The binder covers a helical surface of its target, a Bacteroidota protein annotated as the cAMP-binding domain of CRP or of a regulatory subunit of cAMP-dependent protein kinases. Hydrophobic side chains on this surface lie among asparagines and charged residues.

Target sequence: MKNTEETQNSAFEFFKTYINSKVTISDSDFEKIREVGKIKKLRKKQYLLQEGDLWQHYAFVCSGCLRTYTVDEKSAEHIIKFSIENWWAGDREALLNITPSKYNIDALEESILIMIKREDMDNLFIAIPEFLSMINNLINRTYIAAQNRVNDAMTFSTEERYNQFIQKFPDIFNRVPLHMIASYLGVSAERLSRIRSLSAKK

Starting minibinder, 85 residues: SKEEIKKKIKKRFKEKMEDYVKKHGGDLENFGSFFVKQVQKSIKEAKKKGLSQEDIRELISFFMRQYDYTQPELDAARKLAKKKK

The predicted pose of the binder on its target:
Amino acid sequence: MKNTEETQNSAFEFFKTYINSKVTISDSDFEKIREVGKIKKLRKKQYLLQEGDLWQHYAFVCSGCLRTYTVDEKSAEHIIKFSIENWWAGDREALLNITPSKYNIDALEESILIMIKREDMDNLFIAIPEFLSMINNLINRTYIAAQNRVNDAMTFSTEERYNQFIQKFPDIFNRVPLHMIASYLGVSAERLSRIRSLSAKK
Amino acid sequence: SKEEIKKKIKKRFKEKMEDYVKKHGGDLENFGSFFVKQVQKSIKEAKKKGLSQEDIRELISFFMRQYDYTQPELDAARKLAKKKK
């Protein structure tokens, strides 16, 4: 897909709908956001961010599916996060500290994002306090989710964590290969495949 | 000087975050609105004292880092209070 006027309008309407589901902003305030937002299209397997690069953007997913992952010394990929429609992608630690990212972000399918440069985002926070409030809520929910994920890994069985993943993220479950779900959960793909097979017999 | 003004605003903001943890413990529910209020007050002060747009963006970045540092402290305080009940 190309950055056409039609694609831009559709992406920004999707973003506007998302924002208004979280906070109330005026049409005038949304035009400020549209003025600094840039459409980014990713093909399947295309990188949004490679390890070692600076990350000075906010990225909102209008359509598609991204993963955030690290690669260890044995070339094994360790998935930290998925990002689909209505989610954000990036590396907040690298953004705030102005340091090279330790993560890779790539597209698992054709994806359309709205990118906002850090400086422009800071200006939006000054101009639109409700937009800052929305981002603070996102940060809070992301922190809580990360803490729950650590606790769940210490508390629940592989089967329980898989079933929780299916229930909590049905839109991701059907779009992502099983071995990537296994990586995200920190369990073997073989074990997860067996659990999935047994569940299918019920 | 502008550097002194920035340093004073940053110090005061950090003290406000620390005071919130002391006075309100694990109150994450109201922390977001408290934070935004302090950001707005600090931006108003920065503009009144003649700081540039670039200086104000630097302050916003600092304030966002303080949010990220304070939130885990509030969450830890909330969890500790629940265990003692």
């Amino acid at each position: 897909m190309k950055n056409t006027e039609e694609t831009q309008n559709s992406a920004f309407e999707f973003f506007k709908t998302y924002i208004n589901s979280k906070v109330t902003i005026s049409d005038s305030d949304f035009e400020k956001i549209r003025e600094v937002g840039k459409i980014k299209k990713l093909r399947k397997k295309q990188y949004l961010l490679q390890e070692g690069d600076l990350w000075q953007h906010y990225a909102f997913v209008c359509s598609g599916c991204l993963r955030t992952y690290t690669v260890d010394e044995k070339s094994a990929e360790h998935i930290i996060k998925f990002s689909i429609e209505n989610w954000w992608a990036g590396d907040r630690e690298a953004l705030l500290n102005i340091t090279p990212s330790k993560y890779n972000i790539d597209a698992l399918e054709e994806s359309i994002l709205i990118m906002i440069k850090r400086e422009d985002m800071d200006n939006l926070f000054i101009a639109i306090p409700e937009f800052l409030s929305m981002i603070n809520n996102l940060i809070n929910r992301t922190y809580i989710a990360a803490q729950n994920r650590v606790n769940d890994a210490m508390t629940f069985s592989t089967e329980e964590r898989y079933n929780q993943f299916i229930q909590k993220f049905p839109d991701i479950f059907n779009r992502v290969p099983l071995h990537m779900i296994a990586s995200y959960l920190g369990v073997s793909a073989e074990r997860l495949s067996r659990i999935r097979s047994l569940s299918a017999k019920k | 000087s502008k550097e002194e003004i920035k340093k004073k605003i940053k110090k005061r903001f950090k003290e406000k975050m620390e005071d919130y943890v002391k006075k309100h413990g694990g109150d994450l529910e109201n922390f977001g609105s408290f934070f935004v209020k302090q950001v707005q007050k600090s931006i108003k002060e920065a503009k009144k004292k003649g700081l540039s747009q670039e200086d104000i963006r630097e302050l916003i970045s600092f304030f966002m880092r303080q949010y990220d540092y304070t939130q885990p402290e509030l969450d830890a305080a909330r969890k500790l209070a629940k265990k003692k009940k």

The binder's second helix rests on target Ile126, Pro129 and Leu132. Its third helix runs from target Asp122 and Asn123, past Arg92 and Leu96, to Tyr143. All structures and binding effects described here are computed, and would need testing by experiment. Each trial is compared with the parent sequence, the best design up to that point.

## Trial 1: Q66E/Q71L

Predicted binding is greatly improved by Q66E/Q71L, and both substitutions enter the parent sequence. Binder Gln71 hydrogen-bonds to target Asn140 and lies against Tyr143. Leucine gives up the bond, touches both residues and adds Ile139. A nonpolar side chain plausibly suits this isoleucine and aromatic ring. Position 66 makes no lasting target contact in either form, but the pairing leaves the credit unassigned.

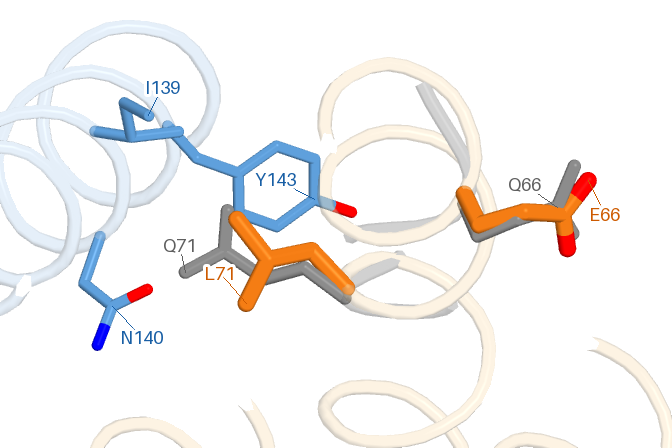
Q66E/Q71L with target Ile139, Asn140 and Tyr143, showing old side chains in gray, new ones in orange and target residues in blue. These views use one predicted model apiece and draw its polar contacts as dashes; the text counts only contacts that most of the models share.

## Trial 2: Q40K

Q40K ranks worse and is dropped. In the parent sequence, Gln40 hydrogen-bonds to the backbone of target Ile126, whereas lysine rests against Pro129. Losing the amide's bond may account for the decline.

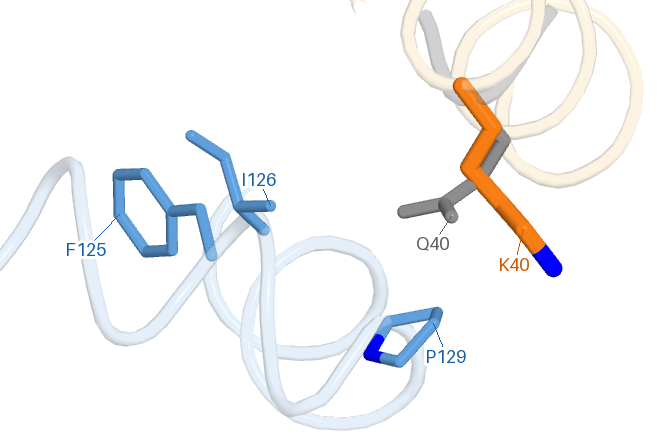
Q40K beside target Phe125, Ile126 and Pro129.

## Trial 3: R65H

With R65H, predicted binding is essentially unchanged, so Arg65 stays. Histidine preserves both the packing against target Leu96 and the hydrogen bond to its backbone, and adds a bond to Asn97. Either side chain appears able to serve this site.

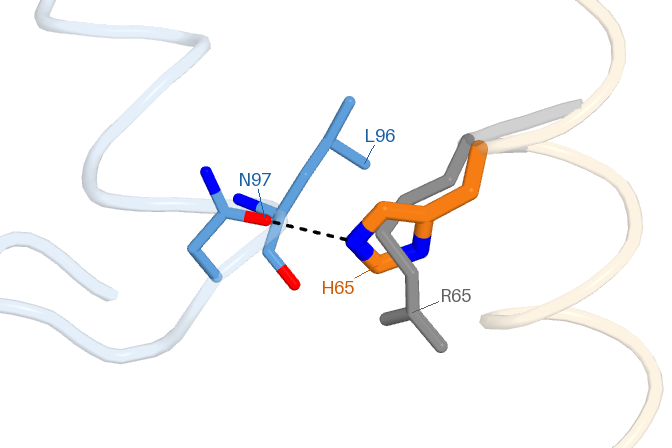
R65H with target Leu96 and Asn97.

## Trial 4: V36I/Y69F

V36I/Y69F is far inferior by the score and is discarded. Binder Val36 sits against target Pro129 and Leu132, while binder Tyr69 only grazes Asn97. The variant cannot be placed reliably on the target, so there are no new contacts to explain the loss.

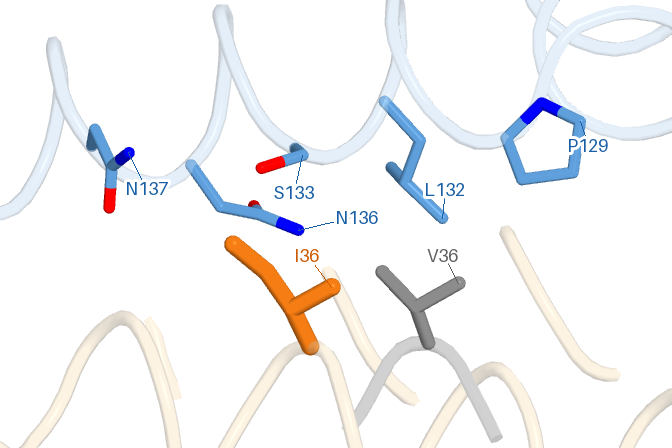
V36I with target Pro129, Leu132, Ser133, Asn136 and Asn137.

## Trial 5: D68E/P72F

The D68E/P72F variant is predicted to bind much worse, and the parent sequence stands. Glutamate keeps the aspartate's salt bridge to target Arg92 and its contact with Leu96. Phenylalanine, however, scarcely reaches target Tyr143, against which proline packs, and binder Leu71 loses target Ile139. Disturbed packing here is a plausible cause, although neither substitution is tested alone.

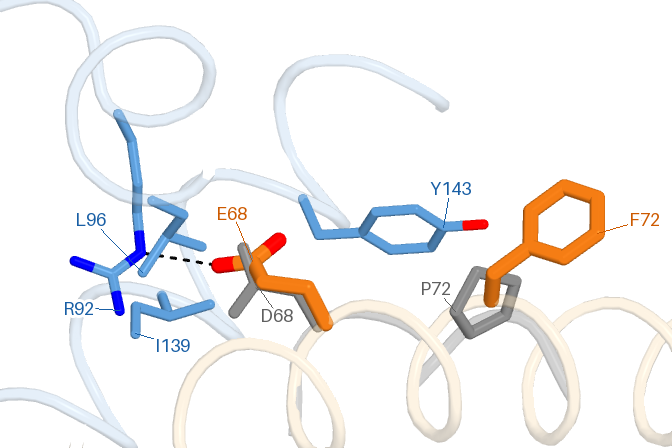
D68E/P72F with target Arg92, Leu96, Ile139 and Tyr143.

## Trial 6: F35Y

F35Y ranks about level with the parent sequence, which keeps Phe35. With the added hydroxyl, the ring trades its contact with target Leu132 for one with Asn136, apparently an even exchange.

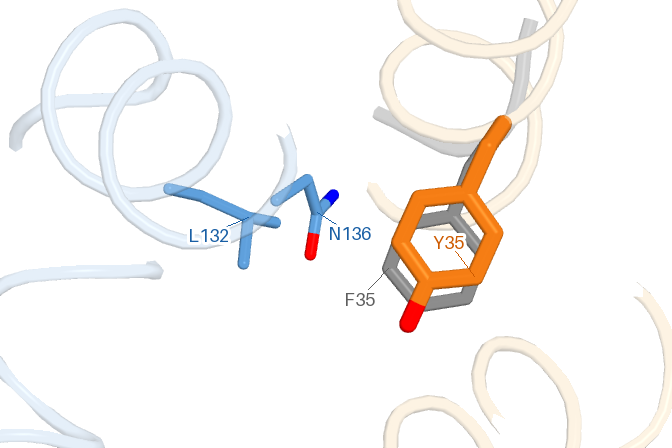
F35Y near target Leu132 and Asn136.

## Trial 7: V36I

Predicted binding is much weaker with V36I alone, and valine is retained. Isoleucine touches target Ser133 in place of Pro129 and Leu132, and binder Phe35 also loses Leu132. The site seems too tight for one more carbon. This substitution could by itself explain the loss in trial 4, leaving the effect of Y69F unknown.

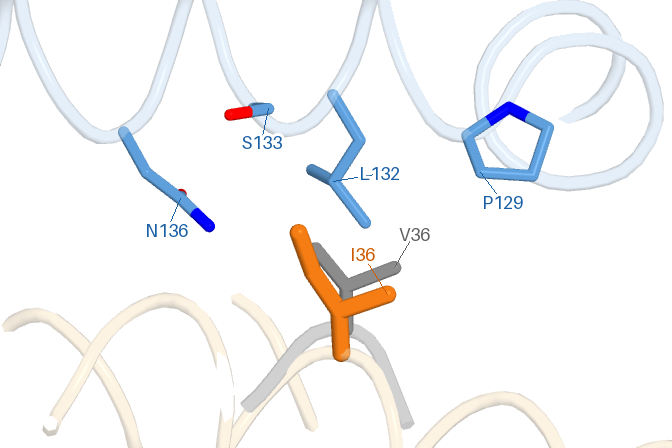
V36I among target Pro129, Leu132, Ser133 and Asn136.

## Trial 8: R65A/D68K

R65A/D68K ranks far worse and is not kept. Alanine loses the arginine's hydrogen bond to the backbone of target Leu96 and most of its packing there. Lysine still touches Leu96, but replaces the salt bridge to target Arg92 with a potentially repulsive positive charge. Either change, or both, could be responsible.

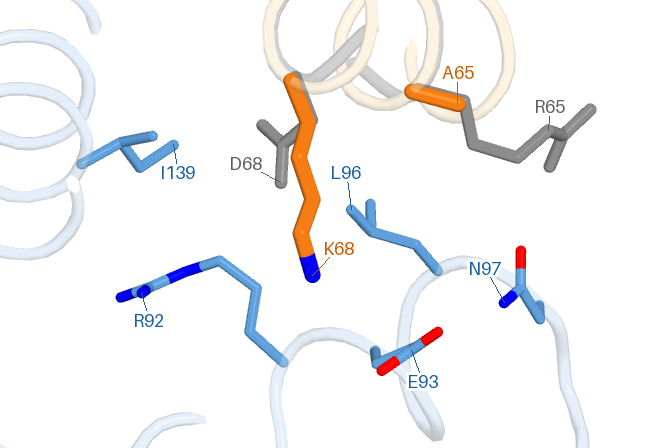
R65A/D68K with target Arg92, Glu93, Leu96, Asn97 and Ile139.

## Trial 9: S42A

S42A leaves predicted binding about the same, and Ser42 remains. Neither side chain at this second-helix position has a persistent target contact, which is consistent with the hydroxyl mattering little.

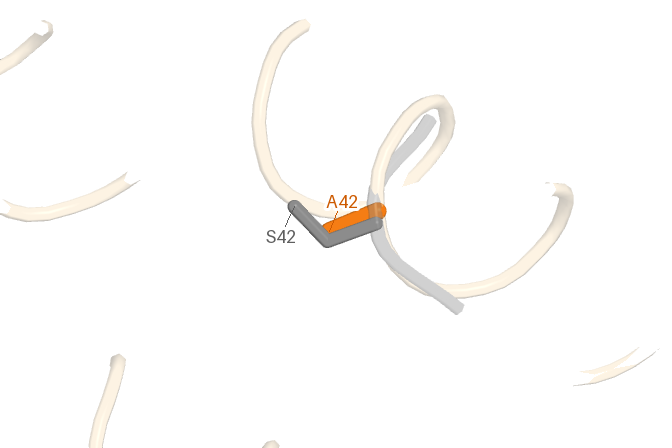
S42A, with no target residue near enough to draw.

## Trial 10: Q40M/P72G

Predicted binding is reduced by Q40M/P72G, so neither substitution is adopted. Methionine lies against target Ile126 and Pro129 but, like the earlier lysine, lacks glutamine's bond to the Ile126 backbone. Glycine removes the proline ring and most of its contact with target Tyr143. Both losses may contribute, in unknown shares.

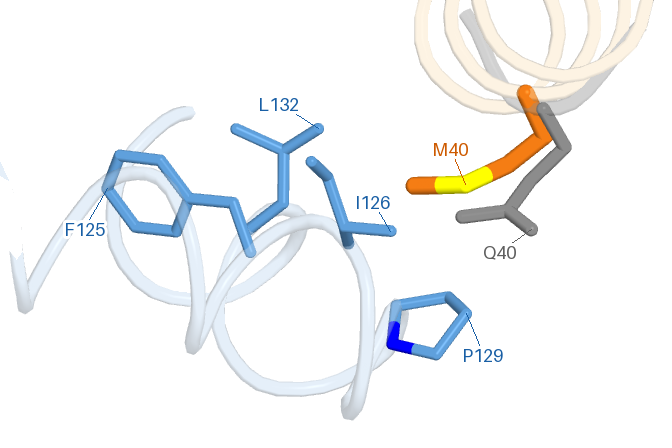
Q40M with target Phe125, Ile126, Pro129 and Leu132.

## Trial 11: Y67F

Y67F is roughly equivalent by the score, and the parent sequence keeps tyrosine. Phenylalanine loses the hydrogen bond to target Asn140 but still covers Asn136 and Ile139, while binder Leu28 gains a backbone hydrogen bond to Asn140. The ring probably matters more than its hydroxyl, though the new bond may compensate.

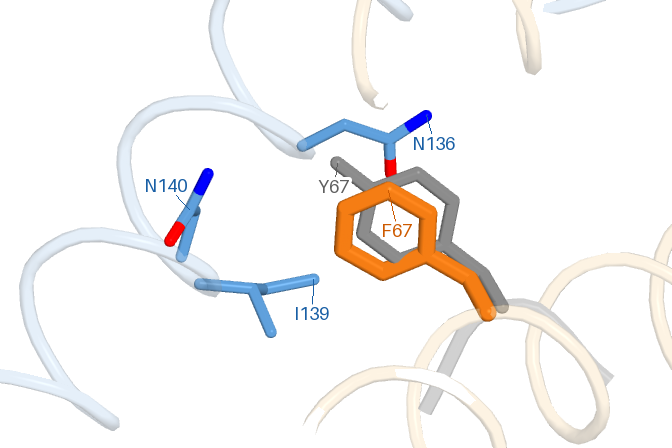
Y67F against target Asn136, Ile139 and Asn140.

## Trial 12: D68Q

The D68Q variant is predicted to bind better and becomes the parent sequence. Glutamine replaces the salt bridge to target Arg92 with a hydrogen bond and stays against Leu96, so a negative charge appears unnecessary here. Elsewhere, binder Leu28, Phe35 and Gln53 gain contacts with target Ile144, Asn136 and Asn123, respectively. Each of these also appears in variants that rank no better, so the contacts do not fully explain the gain.

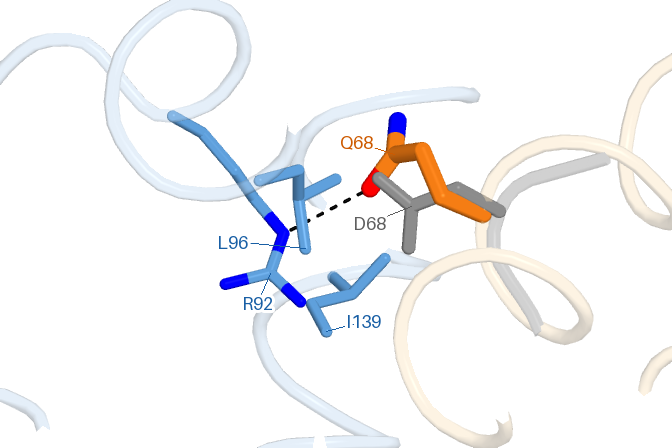
D68Q with target Arg92, Leu96 and Ile139.

## Trial 13: G32N

Predicted binding is stronger with G32N, which is carried forward. Glycine only brushes target Asn136. Asparagine packs against it and hydrogen-bonds to Ser133, Asn136 and Asn137, as well as to the Ser133 backbone. An amide both donates and accepts hydrogen bonds, which probably suits this polar cluster and outweighs the loss of binder Arg65's bond to the target Leu96 backbone.

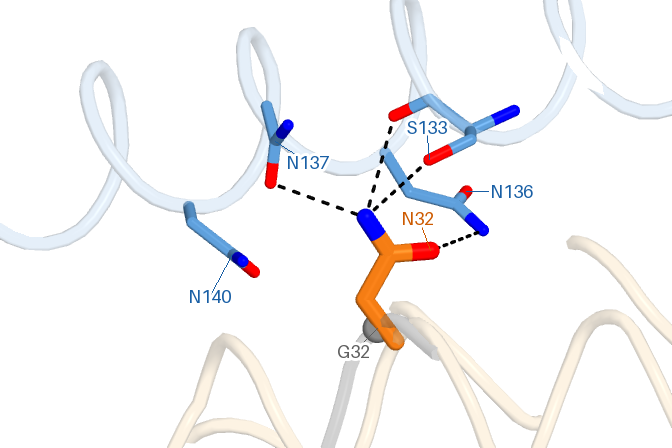
G32N with target Ser133, Asn136, Asn137 and Asn140.

## Trial 14: V39P/I43L

V39P/I43L ranks much worse and is set aside. In the parent sequence, Val39 contacts target Leu132 and Ile43 contacts target Ile126. No dependable bound arrangement emerges for the variant. Proline lacks a backbone NH and may disrupt the second helix, but a cost from leucine cannot be excluded.

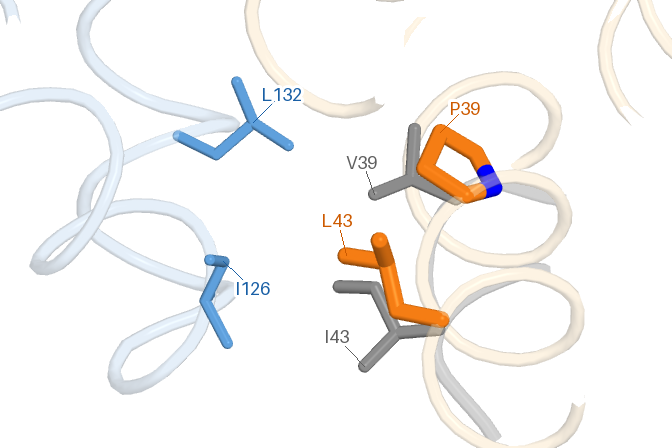
V39P/I43L overlaid on the parent's pose, with target Ile126 and Leu132.

## Trial 15: D19E

D19E makes no appreciable difference to predicted binding and is not adopted. The substitution preserves the charge at a first-helix position where neither residue steadily engages the target.

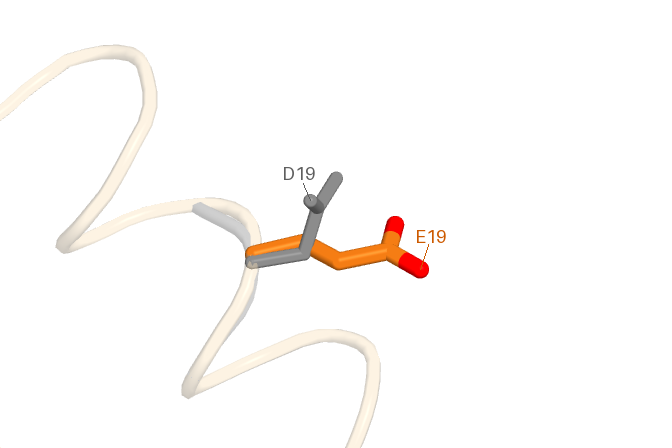
D19E, with no target residue close enough to show.

## Trial 16: N32H

With N32H, predicted binding is sharply reduced, so Asn32 stays. Histidine lies against target Asn136 and Asn137 but makes none of the asparagine's hydrogen bonds. The bulkier ring apparently cannot match the amide's geometry, suggesting that the gain over glycine depends on specific bonds more than on filling space.

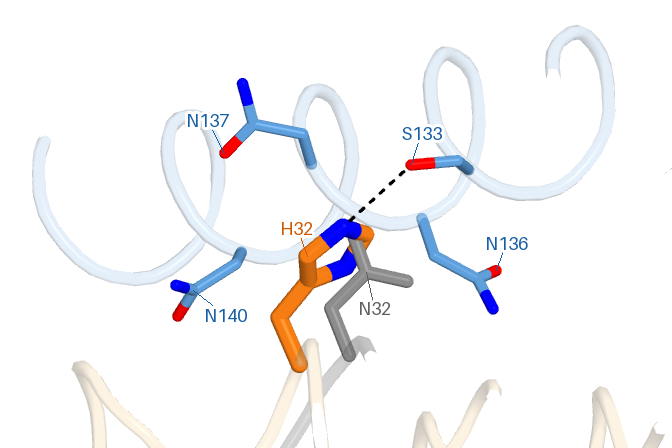
N32H with target Ser133, Asn136, Asn137 and Asn140.

## The resulting design

The best design carries G32N/Q66E/D68Q/Q71L. It is far superior to the start by the score, and its interface is predicted with confidence.

Final sequence: SKEEIKKKIKKRFKEKMEDYVKKHGGDLENFNSFFVKQVQKSIKEAKKKGLSQEDIRELISFFMREYQYTLPELDAARKLAKKKK

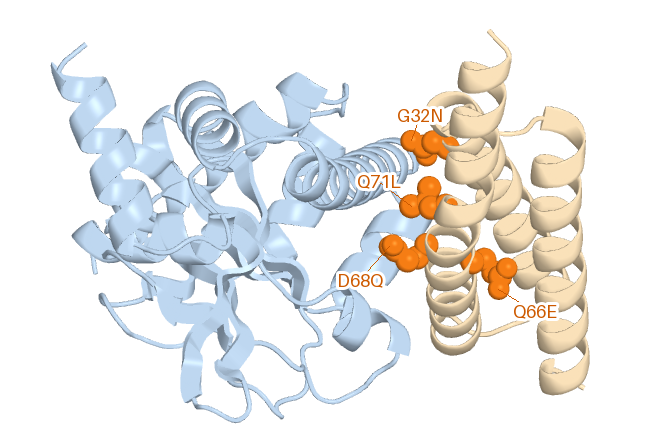
The whole final complex, with the target pale blue, the binder pale orange and side chains that differ from the start as orange spheres.

## What this target wants from a binder

On the binder's second helix, the predictions favor asparagine at 32, bonded to target Ser133, Asn136 and Asn137, and a compact valine at 36 against target Leu132. Binder Val39 and Ile43 continue the hydrophobic contact, and glutamine is preferred to lysine at 40.

On the third helix, they favor neutral glutamine at 68 facing target Arg92. Paired substitutions point, less firmly, to leucine at 71 against target Ile139 and Tyr143, and proline at 72 against Tyr143. Binder positions 35 and 67 accept phenylalanine or tyrosine, and 65 accepts arginine or histidine.

The predictions argue against histidine at 32 and isoleucine at 36. Proline at 39, alanine at 65, lysine at 68, and phenylalanine or glycine at 72 also warrant caution, although each is seen only alongside another substitution.